# Mutating an antibody Fv against a bacterial DUF4258 protein

Our target is a bacterial DUF4258 domain-containing protein: MKLPKNREKISWTKHSKRKMRQYQLSEKRVLRILRHPDRTEEGIAPGTTASMEITGTKKHPTEAWVMYLLLKKPKGIKIISAWRYPGRTPAGERPIIPEDTLEELEKLMKLDII

We start from this antibody Fv, with VH and VL each numbered sequentially: VH: QVQLQESGPGLVKPSETLSLTCTVSGFLNPDDLFHWVRQAPGKGLEWLGVIAYNGKTLYNTPFTSRLTISVDTSKNQFSLKLSSVTAADTAVYYCARKVSVSKLHWGQGTLVTVSS VL: EIVLTQSPDFQSVTPKEKVTITCRASQSVGLFLHWYQQKPDQSPKLLIKHASFLQSGIPSRFSGSGSGTDFTLTINSLEAEDAATYYCQQAYSKLWTFGQGTKLEIK

Backbone model:
């Protein structure tokens, strides 16, 4: 996707920063995945999108995933989570999402009360 | 360890306002959410709404005109008011605390009967 | 409104048997489907979050599976204490809904 030129329109949740440290995913890496994903999944939770890059080696492929919201007022991108999967997710199958990310998404579903 | 205790009158007359309080003992995390759920005798669970520690609320659609959920942080209390009650509002009322990935804690419930 | 329909409504089961309860959603709820157990005169107890994540303190004979619209709660080798009513609940929408319940009795 086309990223905003002003990086102030890209926000990072506390959860996303924690997951990025856990999985050794830099901000630069995460933004590259958003710009040039190998696969994108929409609607994992309302209004959310997850994009993936194939990583690892040809013999032992892995995946790196980034989950985000597209904001409208003002326009921007909120990075919700990022993680690695130590294999490949077959086409047509849903990605395996970390439990703590599912909890964060469930909390975000209540955005208008927090 | 947080404990939840519902309290309020067990009998309410039709057309009046049902009023319940949920008292929370122990440490409160400002990120926690507090839910009200009810269960009519012999029936299933019905979600009424939720309140955040900061006082923001969300109500189930059938109840938006009759339901008020509020918080008193000085007393660690969450309250429910349901106006214009009928016999259909007879139920056990539960408060429940949602924590992150750990547990959903439920109070013991309190029966409210709507009868003349 | 997302409607959750459980099957069966009621089942009488012999101890040590495998029990399967299903929950069908009127629209996709992704993985945001939870399972509760409620014994008579008790508050509901959370068993499984997000379709498959067993909660701490819940016996390993309980498991959950599914995504989207079709979900299953399984009890491998039923125990007498598992006699209860079981509910699914979706948290995909900001408005929660519960299934109608499945009552399990022993024998």

Every structure and outcome here is computed rather than measured, so take the effects as likely but untested predictions.

## Step 1: VL Lys49Tyr

We begin in the framework with VL Lys49Tyr, and computed binding stays about the same. The lysine forms a salt bridge with Glu103 on a target helix. Tyrosine gives that up and instead lies against target Glu99, a turn away, hydrogen-bonding to it. One interaction seems to pay for the other, and the starting design remains our baseline, the best design so far.

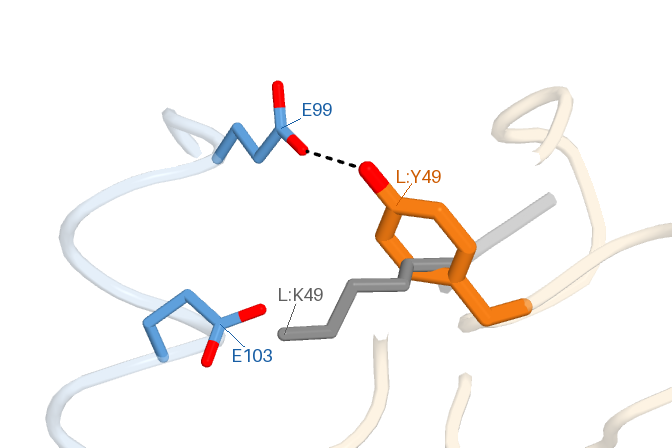
VL Lys49Tyr is shown with target Glu99 and Glu103, the old side chain in gray, the new one in orange and the target residues in blue. Dashes in these pictures mark polar contacts in a single prediction; some don't hold up in repeat predictions, and the text doesn't count them.

## Step 2: VH Lys56Arg + VL Leu31Tyr

VH Lys56Arg + VL Leu31Tyr gives a better predicted binder. In CDR-H2, the lysine rests on target Ile113, whereas arginine only grazes Leu111 and Asp112. In CDR-L1, the leucine touches target Leu102. Tyrosine keeps that contact, reaches Arg94 and Ile97, and hydrogen-bonds to the backbone of Arg94 and Pro95.

A ring tipped with a hydroxyl suits a patch where hydrophobic side chains sit beside exposed backbone. That makes tyrosine the likelier contributor, though we cannot separate the mutations. Both enter the baseline.

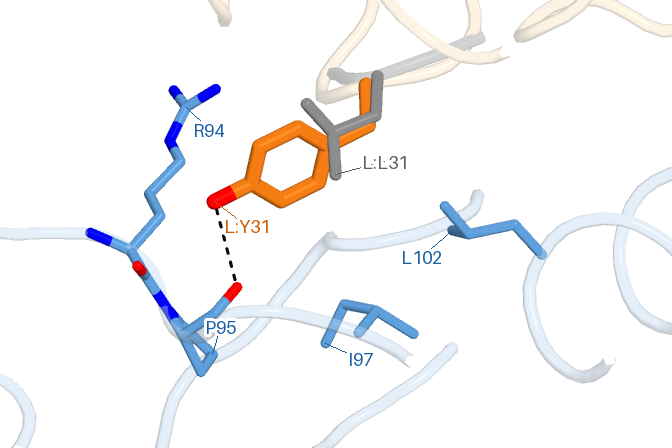
VL Leu31Tyr is shown with target Arg94, Pro95, Ile97 and Leu102.

## Step 3: VH Asp31Tyr + VL Tyr31His

With VH Asp31Tyr + VL Tyr31His, predicted affinity decreases sharply. The Fv can no longer be placed reliably on the target, so we can only look at what is removed. In CDR-H1, the aspartate has a salt bridge to target Lys107, which neutral tyrosine cannot make. In VL, histidine is shorter than tyrosine and may not reach the backbone of target Arg94 and Pro95. Either loss could matter, and we keep neither mutation.

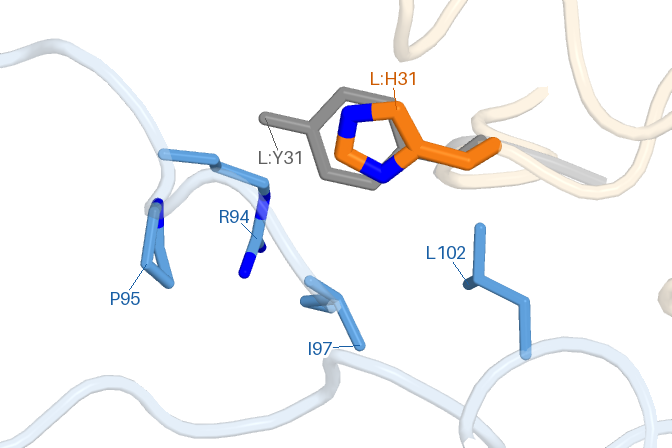
VL Tyr31His appears beside target Arg94, Pro95, Ile97 and Leu102.

## Step 4: VL Trp96Ile

VL Trp96Ile, in CDR-L3, ranks about level with the baseline. Tryptophan leans on target Lys110, which the smaller isoleucine hardly reaches. Elsewhere, VL Ser28 gains a hydrogen bond to target Arg94, while VL His50 loses its packing against target Glu106 and VL Lys94 loses its backbone hydrogen bond to target Lys110. The large ring appears dispensable, but with no net gain the baseline stands.

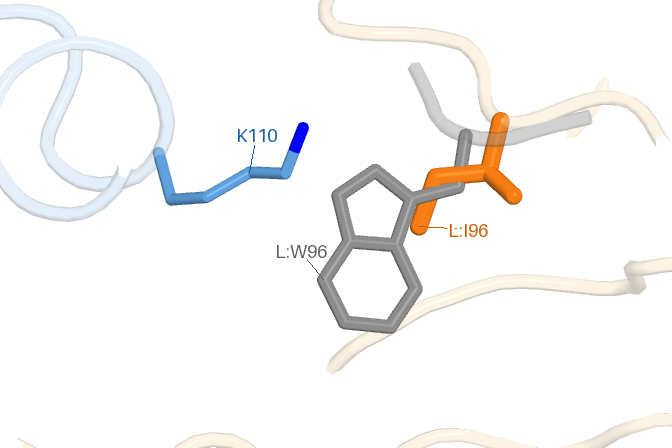
VL Trp96Ile is drawn with target Lys110.

## Step 5: VL Lys49Arg + VL Phe53Asn

Computed binding is essentially unchanged by VL Lys49Arg + VL Phe53Asn. Arginine keeps the lysine's salt bridge to target Glu103 and also pairs with Glu99. In CDR-L2, asparagine touches target Glu99 as phenylalanine does, and adds a hydrogen bond. The extra polar contacts bring no clear benefit, perhaps because these groups are already well satisfied by water. We leave both mutations behind.

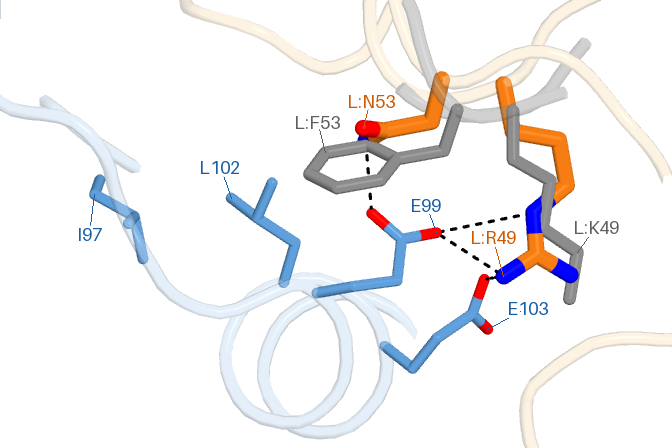
VL Lys49Arg + VL Phe53Asn is shown with target Ile97, Glu99, Leu102 and Glu103.

## Step 6: VH Leu33Phe + VH Leu58Gly

Next comes VH Leu33Phe + VH Leu58Gly, and predicted affinity holds roughly steady. In CDR-H1, phenylalanine extends the leucine's contact with target Lys110 to Lys107 and Leu111. In CDR-H2, glycine gives up a faint contact with that same Lys110.

Among the neighbors, VH Arg56 gains a salt bridge to target Asp112, while VL Lys94 loses its backbone hydrogen bond to target Lys110. The gains and losses may cancel, and the baseline stays put.

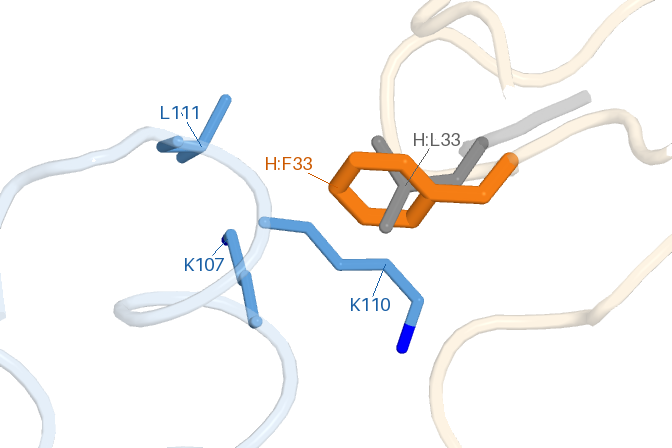
VH Leu33Phe appears with target Lys107, Lys110 and Leu111.

## Step 7: VH Val101His

VH Val101His, in CDR-H3, is neither a better nor a poorer predicted binder. Valine sits against target Glu103, but histidine finds no lasting partner, and the salt bridge from VH Lys98 to target Glu106 disappears too. You might expect a penalty, and the contacts do not explain its absence. We keep valine.

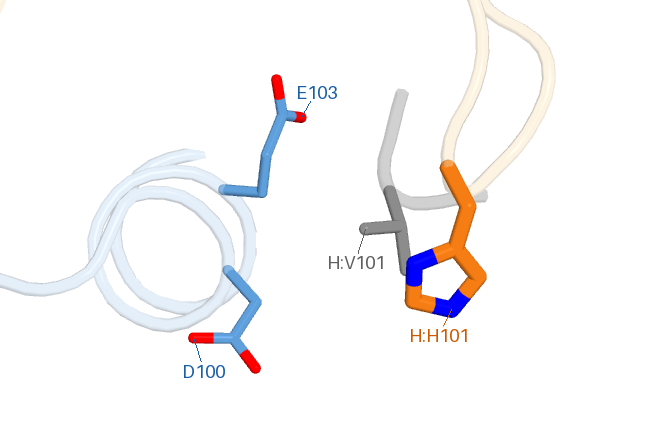
VH Val101His is drawn with target Asp100 and Glu103.

## Step 8: VL Gly30Ser

Back in CDR-L1, we try VL Gly30Ser, and computed binding goes up. Glycine merely brushes target Arg94. Serine touches target Ile44 and hydrogen-bonds to its backbone. Loops often leave backbone groups free for a partner, and a small hydroxyl side chain seems to take advantage of that here. Serine joins the baseline.

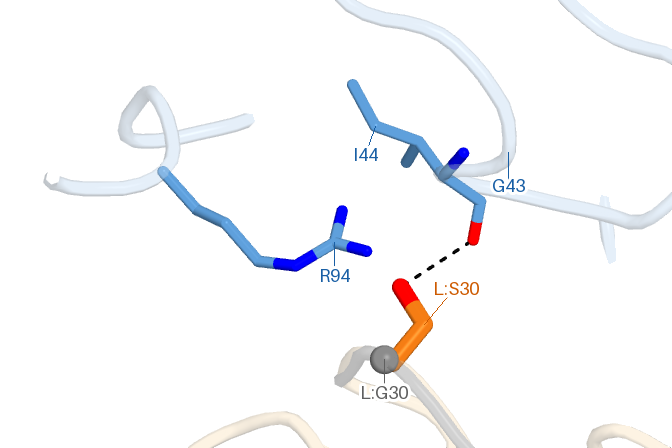
VL Gly30Ser is shown with target Gly43, Ile44 and Arg94.

## Step 9: VL Ser30Gln + VL His50Lys

VL Ser30Gln + VL His50Lys ranks far lower. Glutamine preserves the hydrogen bond to the backbone of target Ile44 but loses the packing. In CDR-L2, histidine lies against target Leu102 and Glu103 and hydrogen-bonds to Glu106, while lysine retains only Leu102.

The Fv also shifts. VL Lys49 gains a salt bridge to target Glu99, but VL Tyr31 loses its bond to the Arg94 backbone and VL Phe32 leaves target Ala45. A lysine looks attractive near glutamates, yet the shape of histidine may matter more than charge. We cannot assign the loss to one mutation, and both are dropped.

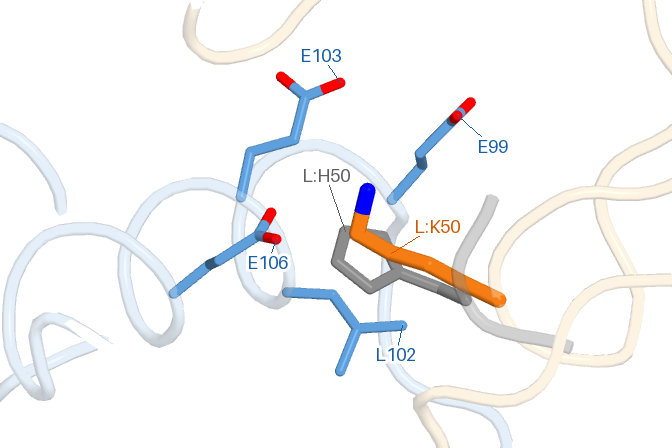
VL His50Lys appears with target Glu99, Leu102, Glu103 and Glu106.

## Step 10: VH Asp31Asn

VH Asp31Asn makes a much poorer predicted binder. The salt bridge to target Lys107 is gone, and the Fv docks differently, with asparagine touching target Ile97 and Leu102 and bonding to the Ile97 backbone. Asparagine is nearly the size of aspartate, so we infer that the negative charge helps hold the original orientation. That also fits step 3, where tyrosine removes the same charge. Aspartate stays.

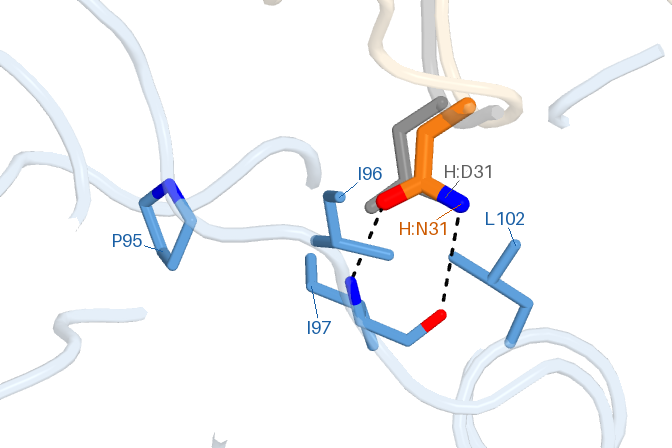
VH Asp31Asn is shown with target Pro95, Ile96, Ile97 and Leu102, with the old binder superimposed on the new pose.

## Step 11: VL Trp96Asp

Predicted affinity increases with VL Trp96Asp. In the current baseline, tryptophan makes only glancing contact with target Lys110, and aspartate turns that into a salt bridge. VL Ser93 adds a backbone hydrogen bond to the same lysine, and VH Leu58 moves onto it from target Ile113.

Recall that isoleucine here makes little difference. The position seems to reward complementary charge more than hydrophobic bulk, and we carry aspartate forward.

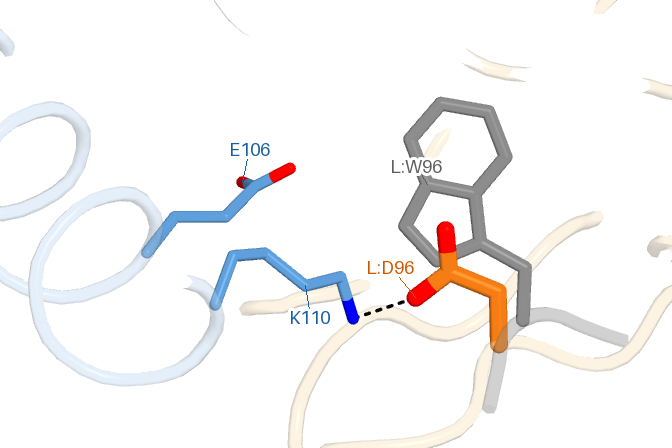
VL Trp96Asp is drawn with target Glu106 and Lys110.

## Step 12: VL Ser30Leu

With VL Ser30Leu, computed binding goes down. Leucine touches target Ile44 and Arg94, but its side chain cannot make serine's hydrogen bond to the Ile44 backbone. Nearby, VL Tyr92 loses its hydrogen bond to the backbone of target Gly43 and its contact with Ala45. The branched side chain may disturb how this target loop is seated. The baseline keeps serine.

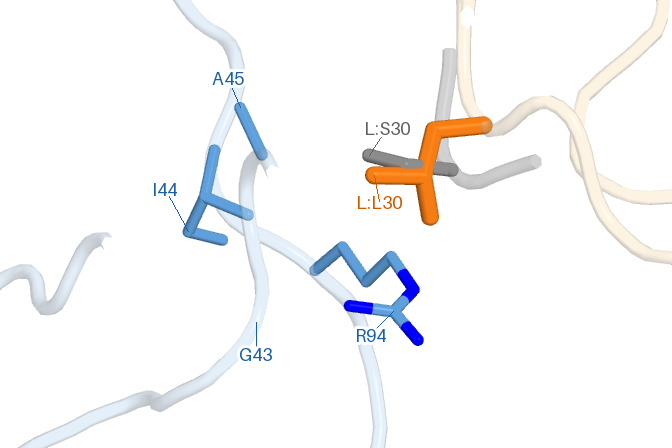
VL Ser30Leu appears with target Gly43, Ile44, Ala45 and Arg94.

## Step 13: VL Ser28Ile + VL Tyr92Pro

The design with VL Ser28Ile + VL Tyr92Pro ranks much lower. In CDR-L1, serine only skims target Arg94, and isoleucine has no consistent contact. In CDR-L3, tyrosine covers target Ala45 and Pro46 and bonds to the Gly43 backbone, whereas proline touches only target Met109.

New contacts elsewhere, including a hydrogen bond from VH Ser102 to target Glu103, do not compensate. Losing the tyrosine's hold on the loop is the likelier cause, though it is not tested alone. Neither mutation is kept.

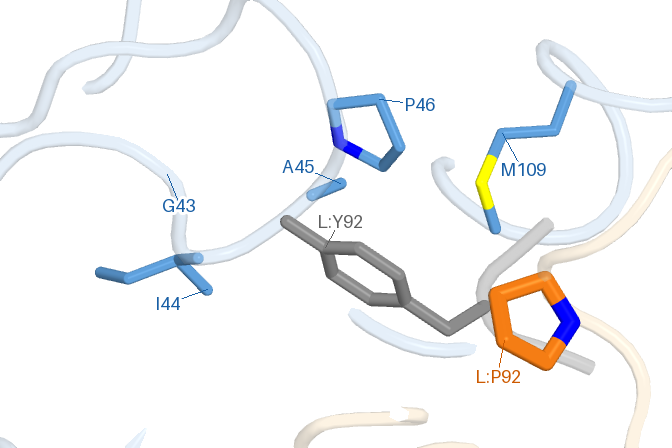
VL Tyr92Pro is shown with target Gly43, Ile44, Ala45, Pro46 and Met109.

## Step 14: VL Ser30Met + VL Lys49His

VL Ser30Met + VL Lys49His is a better predicted binder. Methionine gives up serine's hydrogen bond and spans target Ile44 and Arg94. Leucine touches the same residues, but methionine is unbranched and more flexible, which may be why VL Tyr92 keeps its contacts this time.

Histidine exchanges the salt bridge to target Glu103 for a hydrogen bond to Glu99 and close contact with both glutamates. Meanwhile, VH Ser100 settles against target Glu103 and VH Ser102 hydrogen-bonds to it. The credit belongs to the pair, and both mutations enter the baseline.

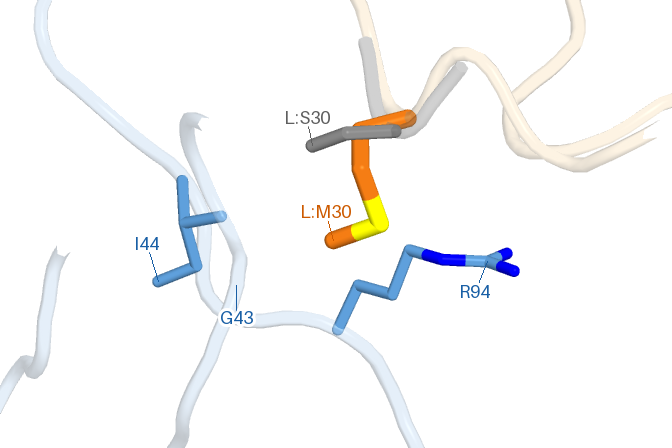
VL Ser30Met is drawn with target Gly43, Ile44 and Arg94.

## Step 15: VL Met30Gly

VL Met30Gly restores the starting residue, and predicted affinity decreases. Methionine's packing against target Ile44 and Arg94 dwindles to a faint touch on Arg94, so filling this space appears useful. Notice that this compares methionine with glycine, and does not tell us whether it beats serine. Methionine stays.

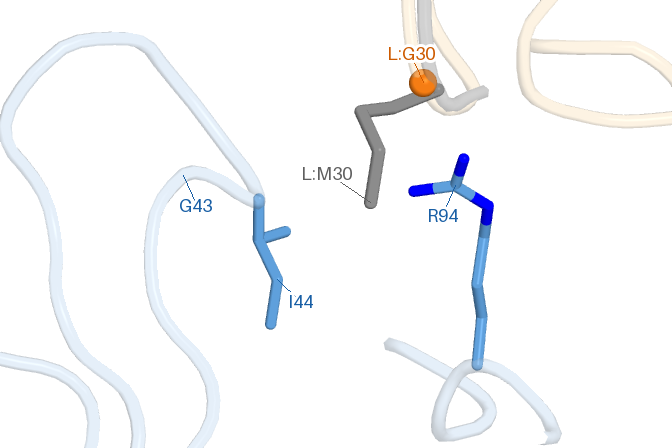
VL Met30Gly appears with target Gly43, Ile44 and Arg94.

## VH Lys56Arg + VL Gly30Met + VL Leu31Tyr + VL Lys49His + VL Trp96Asp

The best design overall is the baseline from step 14. It ranks far higher than the start, and its interface is predicted with confidence.

Here is its sequence: VH: QVQLQESGPGLVKPSETLSLTCTVSGFLNPDDLFHWVRQAPGKGLEWLGVIAYNGRTLYNTPFTSRLTISVDTSKNQFSLKLSSVTAADTAVYYCARKVSVSKLHWGQGTLVTVSS VL: EIVLTQSPDFQSVTPKEKVTITCRASQSVMYFLHWYQQKPDQSPKLLIHHASFLQSGIPSRFSGSGSGTDFTLTINSLEAEDAATYYCQQAYSKLDTFGQGTKLEIK

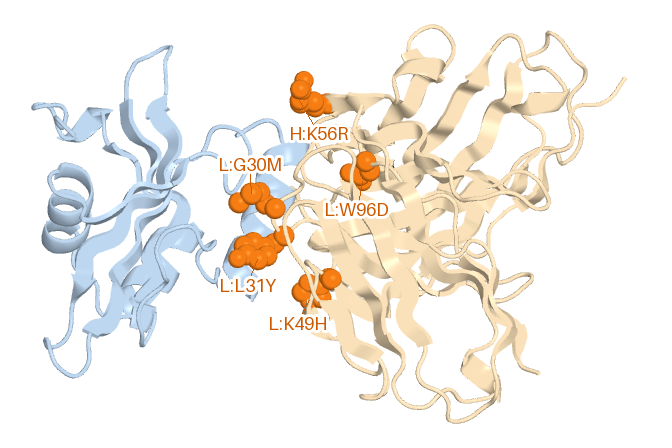
The whole final complex shows the target in pale blue and the binder in pale orange, with side chains that differ from the start as orange spheres.

So what does this target want from a binder? Along the helical stretch from Glu99 to Glu106, the predictions favor rings and hydrogen-bond donors. VL Phe32 covers target Leu102, Leu105 and Met109, while VL His34, VL His49, VL His50, VH Lys98 and VH Ser102 meet the glutamates. Farther along, they favor matched charges: VH Asp31 opposite target Lys107, VL Asp96 opposite target Lys110, and VH Arg56 and VL Lys94 around target Asp112.

At the target's loops, the predictions favor tyrosines that both pack and bond to backbone, with VL Tyr31 at Arg94 to Ile97 and VL Tyr92 at Gly43 to Pro46. Between these loops, VL position 30 does better with serine or methionine than with glycine, while leucine falls short of serine.

Above all, the predictions argue against neutralizing VH Asp31. They also caution against replacing VL Tyr31, VL His50 or VL Tyr92, although that evidence comes from paired mutations. And extra contacts alone, as with VL Lys49Arg + VL Phe53Asn, need not raise computed binding.